# Binder edits against a Nocardiopsis nitroreductase/quinone reductase family protein

The target was a nitroreductase/quinone reductase family protein from Nocardiopsis.

Target sequence: MTDETDRRDQLRKRFWTSMNGVVGAVLRSRAHPVLSGLFMLLTYEGHKSGRTYTIPVAYYLREGGEVWALSEQGGWTRNMRGGHEATLLIRGREFRVSGTAVEEAKEVADMMSELLQERGPRALRGHGLRLPTDRQPTHDEIMHAAEGACMVRFRVLHETT

Starting binder: DRLARIINGMTDRELAIVKLVYLLMYIADDSFDEAFRKIKRVFPKVSDRTLRRAMRDAKKLIDENIGTFRELVRDFMYRRRFRQ

Predicted structure:
């Protein structure tokens, strides 16, 4: 192991440790409008541990009371198969939701395409997908980006606050 | 690497300002002044002079290391692999 590998691990660890804290603290406060247009707080119970987890997640509001969240497959998205219930804090308001993970690449690509069409080529920026942001991506580029991705659909059941 | 040393030497507030500058100016496309007003709401007791300097330093650091910052934010926004 080299000193450079250790320093990169330390950079990643420090960045991660404080990122969830900073975003979460802002989202729970009166200052939430600073970030609540980009992030929501997702609270769910882990299927193995039974523990309650709260994480900030980027989101897209949809018609009909749906909220979409794009993520790499695995981790928290494993808990969203089959309509797993969760709580979302969106723009200072709390909602009980049912989450369903979409993992088929063609279907995820169609959902990505919809967002890019509605919001322009920068719609998915920040996820670090290797897509152009100065032009609309081609279908093949979107299909490639959708491999290994998950779009979780949250259907709003009711507001709790 | 030099970025890792710089990051590890920052206070928690300095690092938070770097993260907020990235999210607001590079993801949300806010201007510097729009981002300043928002970050001032997060840190209201930090003087305007101090906050503007911290934001300028953050922007310089990000611009000089933009590829690394894109990957760090990808880990946060997309991969979500750390304990859910």
């Amino acid at each position: 192991m080299t000193d450079e590998t250790d320093r990169r691990d330390q950079l990643r660890k420090r960045f991660w440790t404080s990122m969830n804290g900073v975003v979460g603290a802002v989202l729970r406060s009166r200052a939430h409008p600073v970030l609540s247009g980009l992030f929501m707080l997702l609270t769910y119970e882990g299927h193995k541990s039974g523990r309650t987890y709260t994480i900030p997640v980027a989101y897209y509001l949809r018609e009909g009371g749906e909220v979409w969240a794009l993520s790499e497959q695995g981790g928290w998205t494993r808990n969203m198969r089959g309509g797993h219930e969760a709580t979302l804090l969106i723009r200072g308001r709390e909602f009980r939701v049912s989450g369903t993970a979409v993992e088929e690449a063609k279907e995820v690509a169609d959902m990505m395409s919809e967002l890019l069409q509605e919001r322009g080529p920068r719609a998915l920026r920040g996820h670090g997908l290797r897509l152009p942001t100065d032009r609309q991506p081609t279908h093949d580029e979107i299909m490639h980006a959708a491999e290994g991705a998950c779009m979780v659909r949250f259907r709003v059941l009711h507001e709790t606050t | 690497d030099r970025l890792a040393r710089i990051i590890n030497g920052m206070t928690d507030r300095e690092l938070a300002i770097v993260k907020l500058v990235y999210l607001l100016m590079y993801i949300a496309d806010d201007s510097f002044d729009e981002a300043f007003r928002k970050i001032k709401r997060v840190f209201p007791k930090v003087s305007d002079r101090t906050l503007r300097r911290a934001m300028r330093d953050a922007k310089k650091l990000i611009d000089e290391n933009i590829g690394t910052f894109r990957e760090l934010v990808r880990d946060f926004m997309y991969r979500r692999r750390f304990r859910q």

All structures and outcomes described here were computed by a prediction model rather than measured, and real binding may differ.

## Asp75Phe

Asp75, in the binder's fourth helix, formed a salt bridge with target Arg12 and lay against target Trp16. With phenylalanine there, the mutant was predicted to bind far more weakly than the starting design, which remained the parent.

The ring still touched these residues but could not pair with the arginine's charge, the likely reason for the loss.

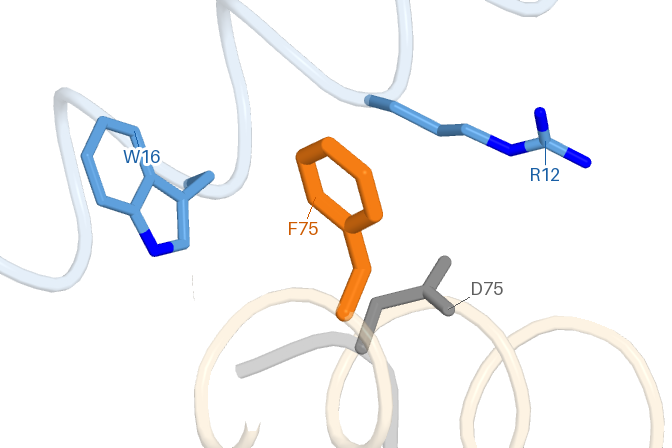
Asp75Phe beside target Arg12 and Trp16, with the old side chain in gray, the new one in orange and target residues in blue. Dashes in these pictures mark polar contacts in a single prediction; the text follows the consensus of the predictions, so the two can differ.

## Arg80Gln

In the binder's C-terminal loop, Arg80 hydrogen-bonded to the backbone of target Pro56 and rested against target Trp76. The glutamine mutant was expected to be a stronger binder and became the parent.

Gln80 kept those contacts and added a hydrogen bond to Trp76, while binder Phe82 and Arg83 picked up contacts nearby. A shorter, neutral amide may have suited this site better than a long, charged side chain.

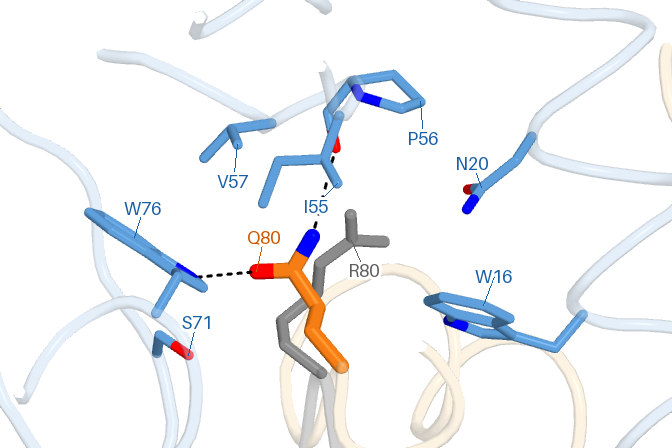
Arg80Gln among target residues including Pro56, Ser71 and Trp76.

## Ala28Glu, Gln80Gly and Arg83Ala

Ala28, in the binder's second helix, touched target Leu38. In the terminal loop, Gln80 bonded to target Pro56 and Trp76, and Arg83 lay against target Trp16 and Tyr53. Changed to glutamate, glycine and alanine, they gave a mutant predicted to bind worse, which was dropped.

Glu28 still met Leu38 and Ala83 touched target Thr17, but Gly80 lost the hydrogen bonds and only grazed the target. That loss was a plausible cause, although no edit was isolated.

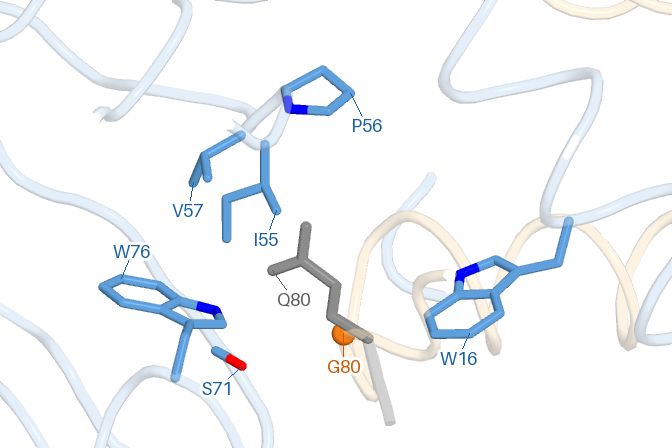
Gln80Gly with target Trp16, Pro56 and Trp76 nearby.

## Ala16Asn, Asp29Asn and Arg41Lys

Binder Ala16, in the second helix, touched target Val22, and Arg41, in the third, touched target Val34. In the loop between those helices, Asp29 formed salt bridges with target Arg122 and Arg125. The triple mutant was expected to be a weaker binder, so the parent stood.

Asn16 and Lys41 kept the same partners, whereas Asn29 hardly reached the arginines. Removing a negative charge from beside this basic patch seemed the likeliest cause, though the other edits could have contributed.

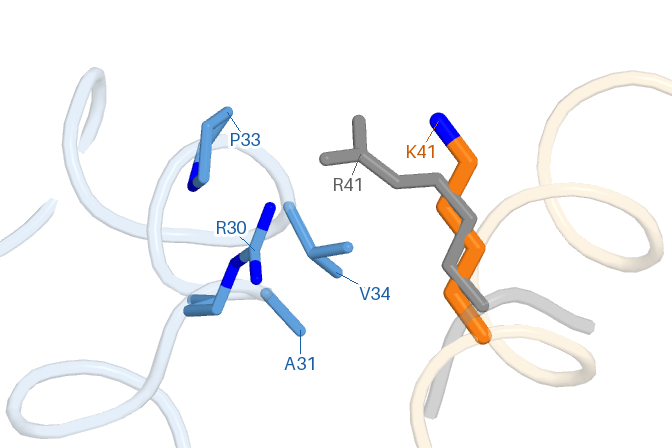
Arg41Lys near target Ala31, Pro33 and Val34.

## Ile7Val, Ala28Gln and Arg83Tyr

Ile7, in the binder's first helix, brushed target Leu11, while binder Ala28 met target Leu38 and binder Arg83 met target Trp16 and Tyr53. With valine, glutamine and tyrosine in their places, predicted binding was about the same, and the edits were not kept.

Val7 stayed marginal and Gln28 retained Leu38. Tyr83 lay against target Trp16 and Ile55 and hydrogen-bonded to target Asn20. Any benefit may have been offset elsewhere, as binder Leu23 lost touch with target Met19.

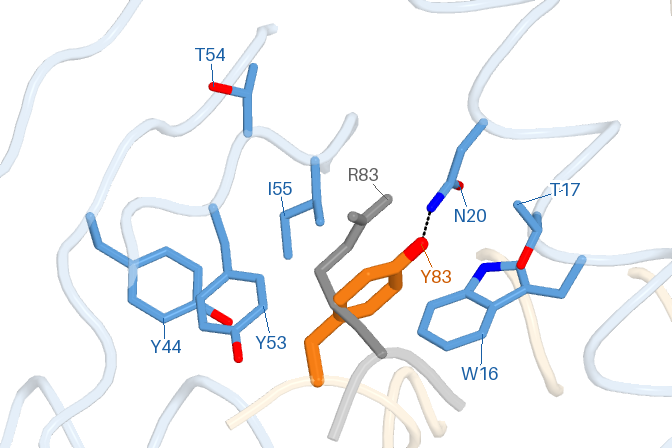
Arg83Tyr among target residues including Trp16, Asn20, Tyr53 and Ile55.

## Phe76Leu

Phe76, in the binder's fourth helix, sat among target Trp16, Met19, Asn20, Val23, Phe39 and Pro56. The leucine mutant was predicted to bind far worse and was discarded.

Leu76 reached only Trp16 and Met19. Although still hydrophobic, it probably lacked the size and flat shape needed to fill this largely nonpolar pocket.

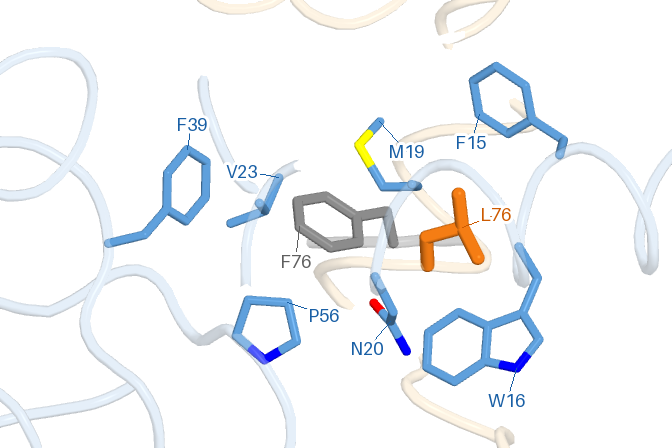
Phe76Leu with surrounding target residues including Trp16, Met19, Phe39 and Pro56.

## Phe76Ala

The same binder ring, which spanned the pocket from target Trp16 to Phe39 and Pro56, was next cut back to alanine. This mutant was predicted to bind more weakly than the parent, and Phe76 stayed.

Ala76 touched only Trp16, again suggesting a cost for leaving the pocket unfilled. The contacts did not explain why alanine fared less badly than leucine.

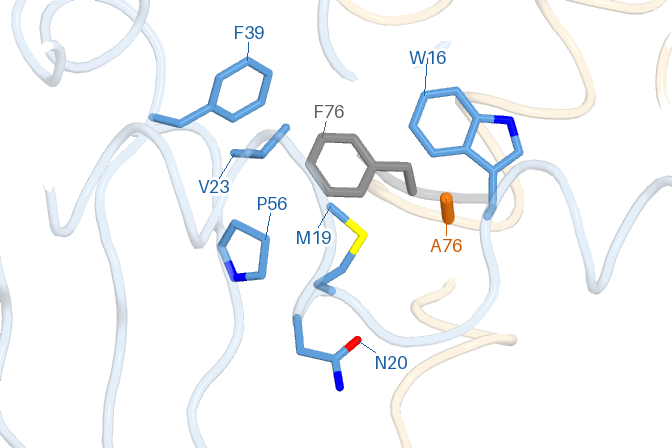
Phe76Ala with target Trp16, Met19, Asn20, Val23, Phe39 and Pro56.

## Leu20Phe, Val42Ala and Glu71Asp

On the binder's second helix, Leu20 touched target Val22 and Leu35, and on its third, Val42 touched target Val26 and Val34. Glu71, on the fourth, only skimmed target Arg12 and Arg130. Editing all three gave what was expected to be a weaker binder, and it was set aside.

Phe20 extended to Val26 and Val34, while Ala42 largely lost contact and Asp71 remained peripheral. The ring may have been a poor substitute for the original aliphatic packing, but the edits could not be separated.

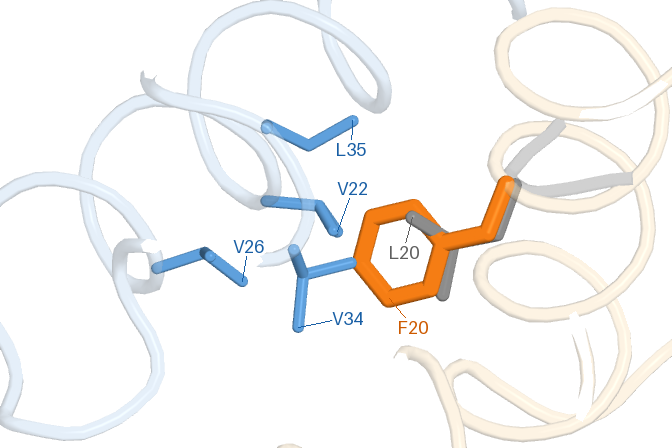
Leu20Phe beside target Val22, Val26, Val34 and Leu35.

## Asp75Ile

In the parent, binder Asp75 paired with target Arg12 and hydrogen-bonded through its backbone to target Trp16. With isoleucine, the mutant was predicted to bind worse and was not kept.

Ile75 preserved the backbone bond and lay against Trp16, but the salt bridge was gone. As with phenylalanine, nonpolar contact apparently could not replace the charge pair.

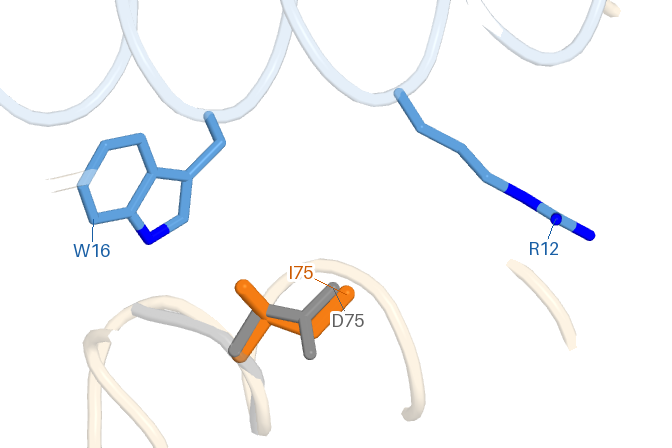
Asp75Ile next to target Arg12 and Trp16.

## Arg83Lys

Binder Arg83, which lay along target Trp16 and Tyr53, was exchanged for the other strongly basic residue. The mutant was expected to bind about as well as the parent, which was retained.

Lys83 made no consistent contact with the target, suggesting that the arginine's contacts had contributed little.

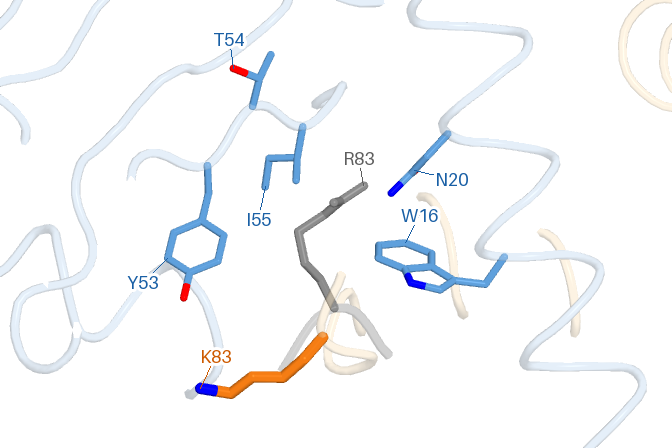
Arg83Lys with target Trp16, Tyr53 and Ile55 nearby.

## Lys19Gln, Arg41Lys and Gln84Glu

Lys19, in the binder's second helix, lay against target Phe15, Ser18 and Met19 and hydrogen-bonded to the serine. Binder Arg41 touched target Val34, and the terminal Gln84 bonded to the backbone of target Gly75. This mutant was predicted to bind far more tightly, and it became the parent with all three edits.

Gln19 kept the lysine's contacts and added hydrogen bonds to the backbone of Phe15 and Met19, while binder Leu15 came against target Phe15 and Ser18. Lys41 still touched Val34, and Glu84 bonded to target Ser49. A closer fit along this target helix may have helped, as may the reduced positive charge, but no single edit could be credited.

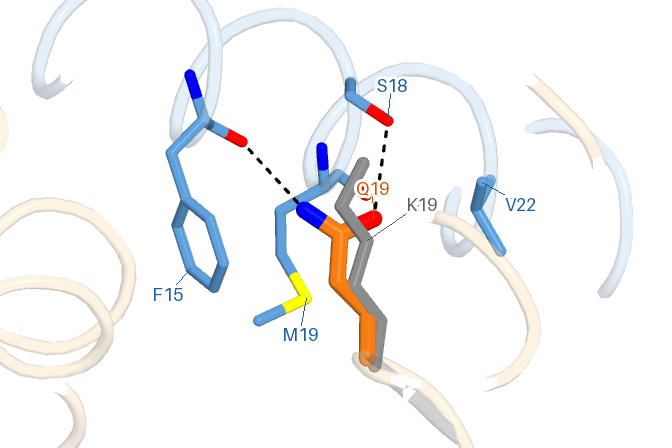
Lys19Gln beside target Phe15, Ser18, Met19 and Val22.

## Ala28Gly, Arg74Met and Arg81Ile

Binder Ala28 touched target Leu38, and Arg74, in the fourth helix, hydrogen-bonded to the backbone of target Gly128. Arg81, in the terminal loop, had no lasting partner. With glycine, methionine and isoleucine at these positions, predicted binding was essentially unchanged, and the parent stood.

Met74 still lay against Gly128 without the hydrogen bond, and Gly28 and Ile81 made only glancing contacts. The lost interactions were probably minor, or were balanced by new ones between binder Gln80 and target Glu72.

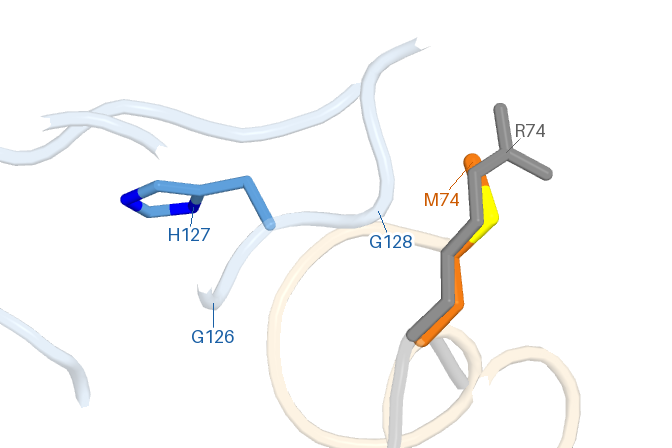
Arg74Met alongside target Gly126, His127 and Gly128.

## Arg83Ile

In this parent, binder Arg83 had no persistent contact with the target. The isoleucine mutant was expected to be a comparable binder and was not carried forward.

Ile83 settled against target Trp16 and Ile55. Together with the lysine and tyrosine mutants, this suggested that contacts at this loop position mattered little.

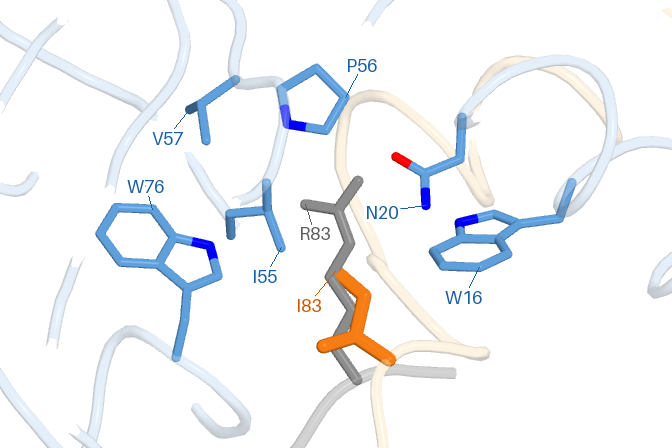
Arg83Ile among target residues including Trp16, Ile55 and Trp76.

## Lys41Phe, Met77Phe and Glu84Gln

Binder Lys41 touched target Val34, and binder Glu84 bonded to target Ser49. Met77, in the fourth helix, met target Phe39, Gly126 and His127. The mutant with two phenylalanines and the restored glutamine was predicted to bind about equally well, leaving the parent in place.

Phe41 shifted to target Ala31, Phe77 added target Ala58 to the methionine's partners, and Gln84 lost the serine bond. The site around position 77 apparently had room for a ring, and Glu84 seemed dispensable in this combination.

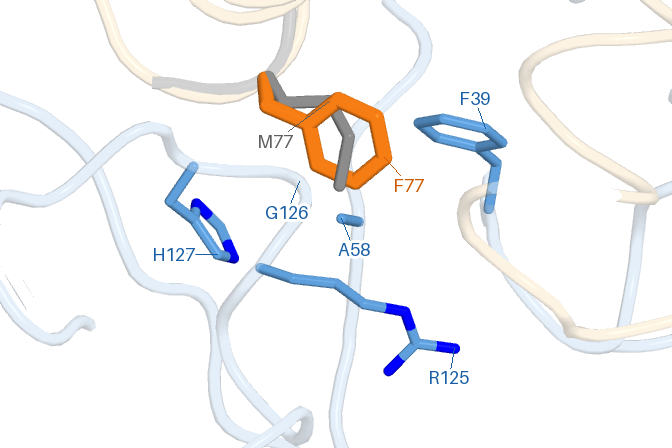
Met77Phe with target Phe39, Ala58, Gly126 and His127 nearby.

## Ile7Val

Binder Ile7 now rested against target Leu11 and hydrogen-bonded through its backbone to target Arg14. Shortening it to valine left predicted binding much the same, and isoleucine was retained.

Val7 preserved these interactions, so the extra carbon probably added little.

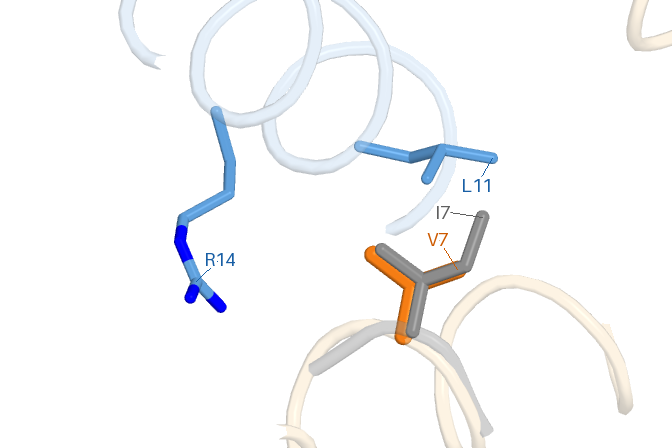
Ile7Val beside target Leu11 and Arg14.

## Asn8Met, Gln19Gly and Ala28Lys

Asn8, in the binder's first helix, grazed target Arg14. Binder Gln19 hydrogen-bonded to target Phe15, Ser18 and Met19, and binder Ala28 touched target Leu38. The triple mutant was expected to be neither a stronger nor a weaker binder and was not adopted.

Met8 lay against Arg14 and Lys28 kept Leu38, while Gly19 lost the hydrogen bonds and nearly all contact. The contacts did not explain why this was tolerated. Either the other edits compensated, or the glutamine's bonds mattered less than the removal of Lys19 or the edits that had accompanied it.

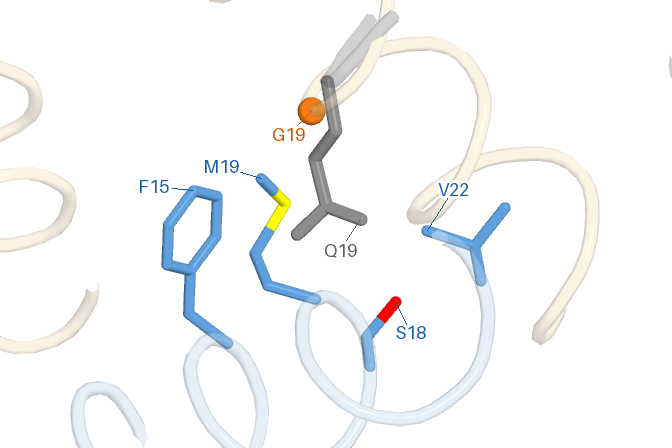
Gln19Gly next to target Phe15, Ser18, Met19 and Val22.

## The design with Lys19Gln, Arg41Lys, Arg80Gln and Gln84Glu

The best design combined Arg80Gln with the later Lys19Gln, Arg41Lys and Gln84Glu. It was predicted to bind far more tightly than the starting binder, and its interface was modelled with confidence.

Final binder: DRLARIINGMTDRELAIVQLVYLLMYIADDSFDEAFRKIKKVFPKVSDRTLRRAMRDAKKLIDENIGTFRELVRDFMYRQRFRE

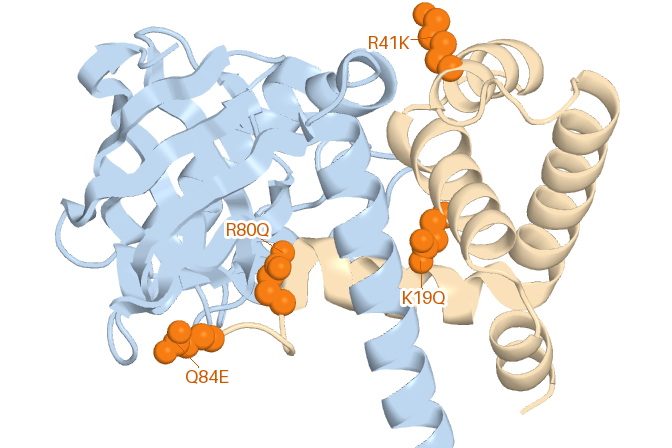
The whole final complex, with the target in pale blue, the binder in pale orange and the side chains that differ from the start as orange spheres.

## What the predictions favored

The clearest preferences lay in the binder's fourth helix. The predictions favored phenylalanine at position 76, in the pocket around target Met19, Val23, Phe39 and Pro56, and aspartate at 75, opposite target Arg12. Position 77 accepted methionine or phenylalanine. Binder Tyr78 made broad contact, including backbone bonds to target Ser71 and Glu72, but was never varied. At position 80, glutamine beside target Trp76 was the only edit to help on its own, although its hydrogen bonds did not persist in the final model.

Grouped edits gave less certain support for an acidic residue at binder position 29, facing target Arg122 and Arg125, and for leucine at 20 and valine at 42, against the target's nonpolar patch of Val22, Val26, Val34 and Leu35. They were also consistent with a preference for an uncharged residue at 19. Binder positions 7, 28, 74, 81 and 83 tolerated some substitution without gain.

The predictions argued against shrinking the binder's Phe76 or making Asp75 hydrophobic and, more tentatively, against neutralizing Asp29, removing the side chain of Gln80, or enlarging Leu20 while trimming Val42.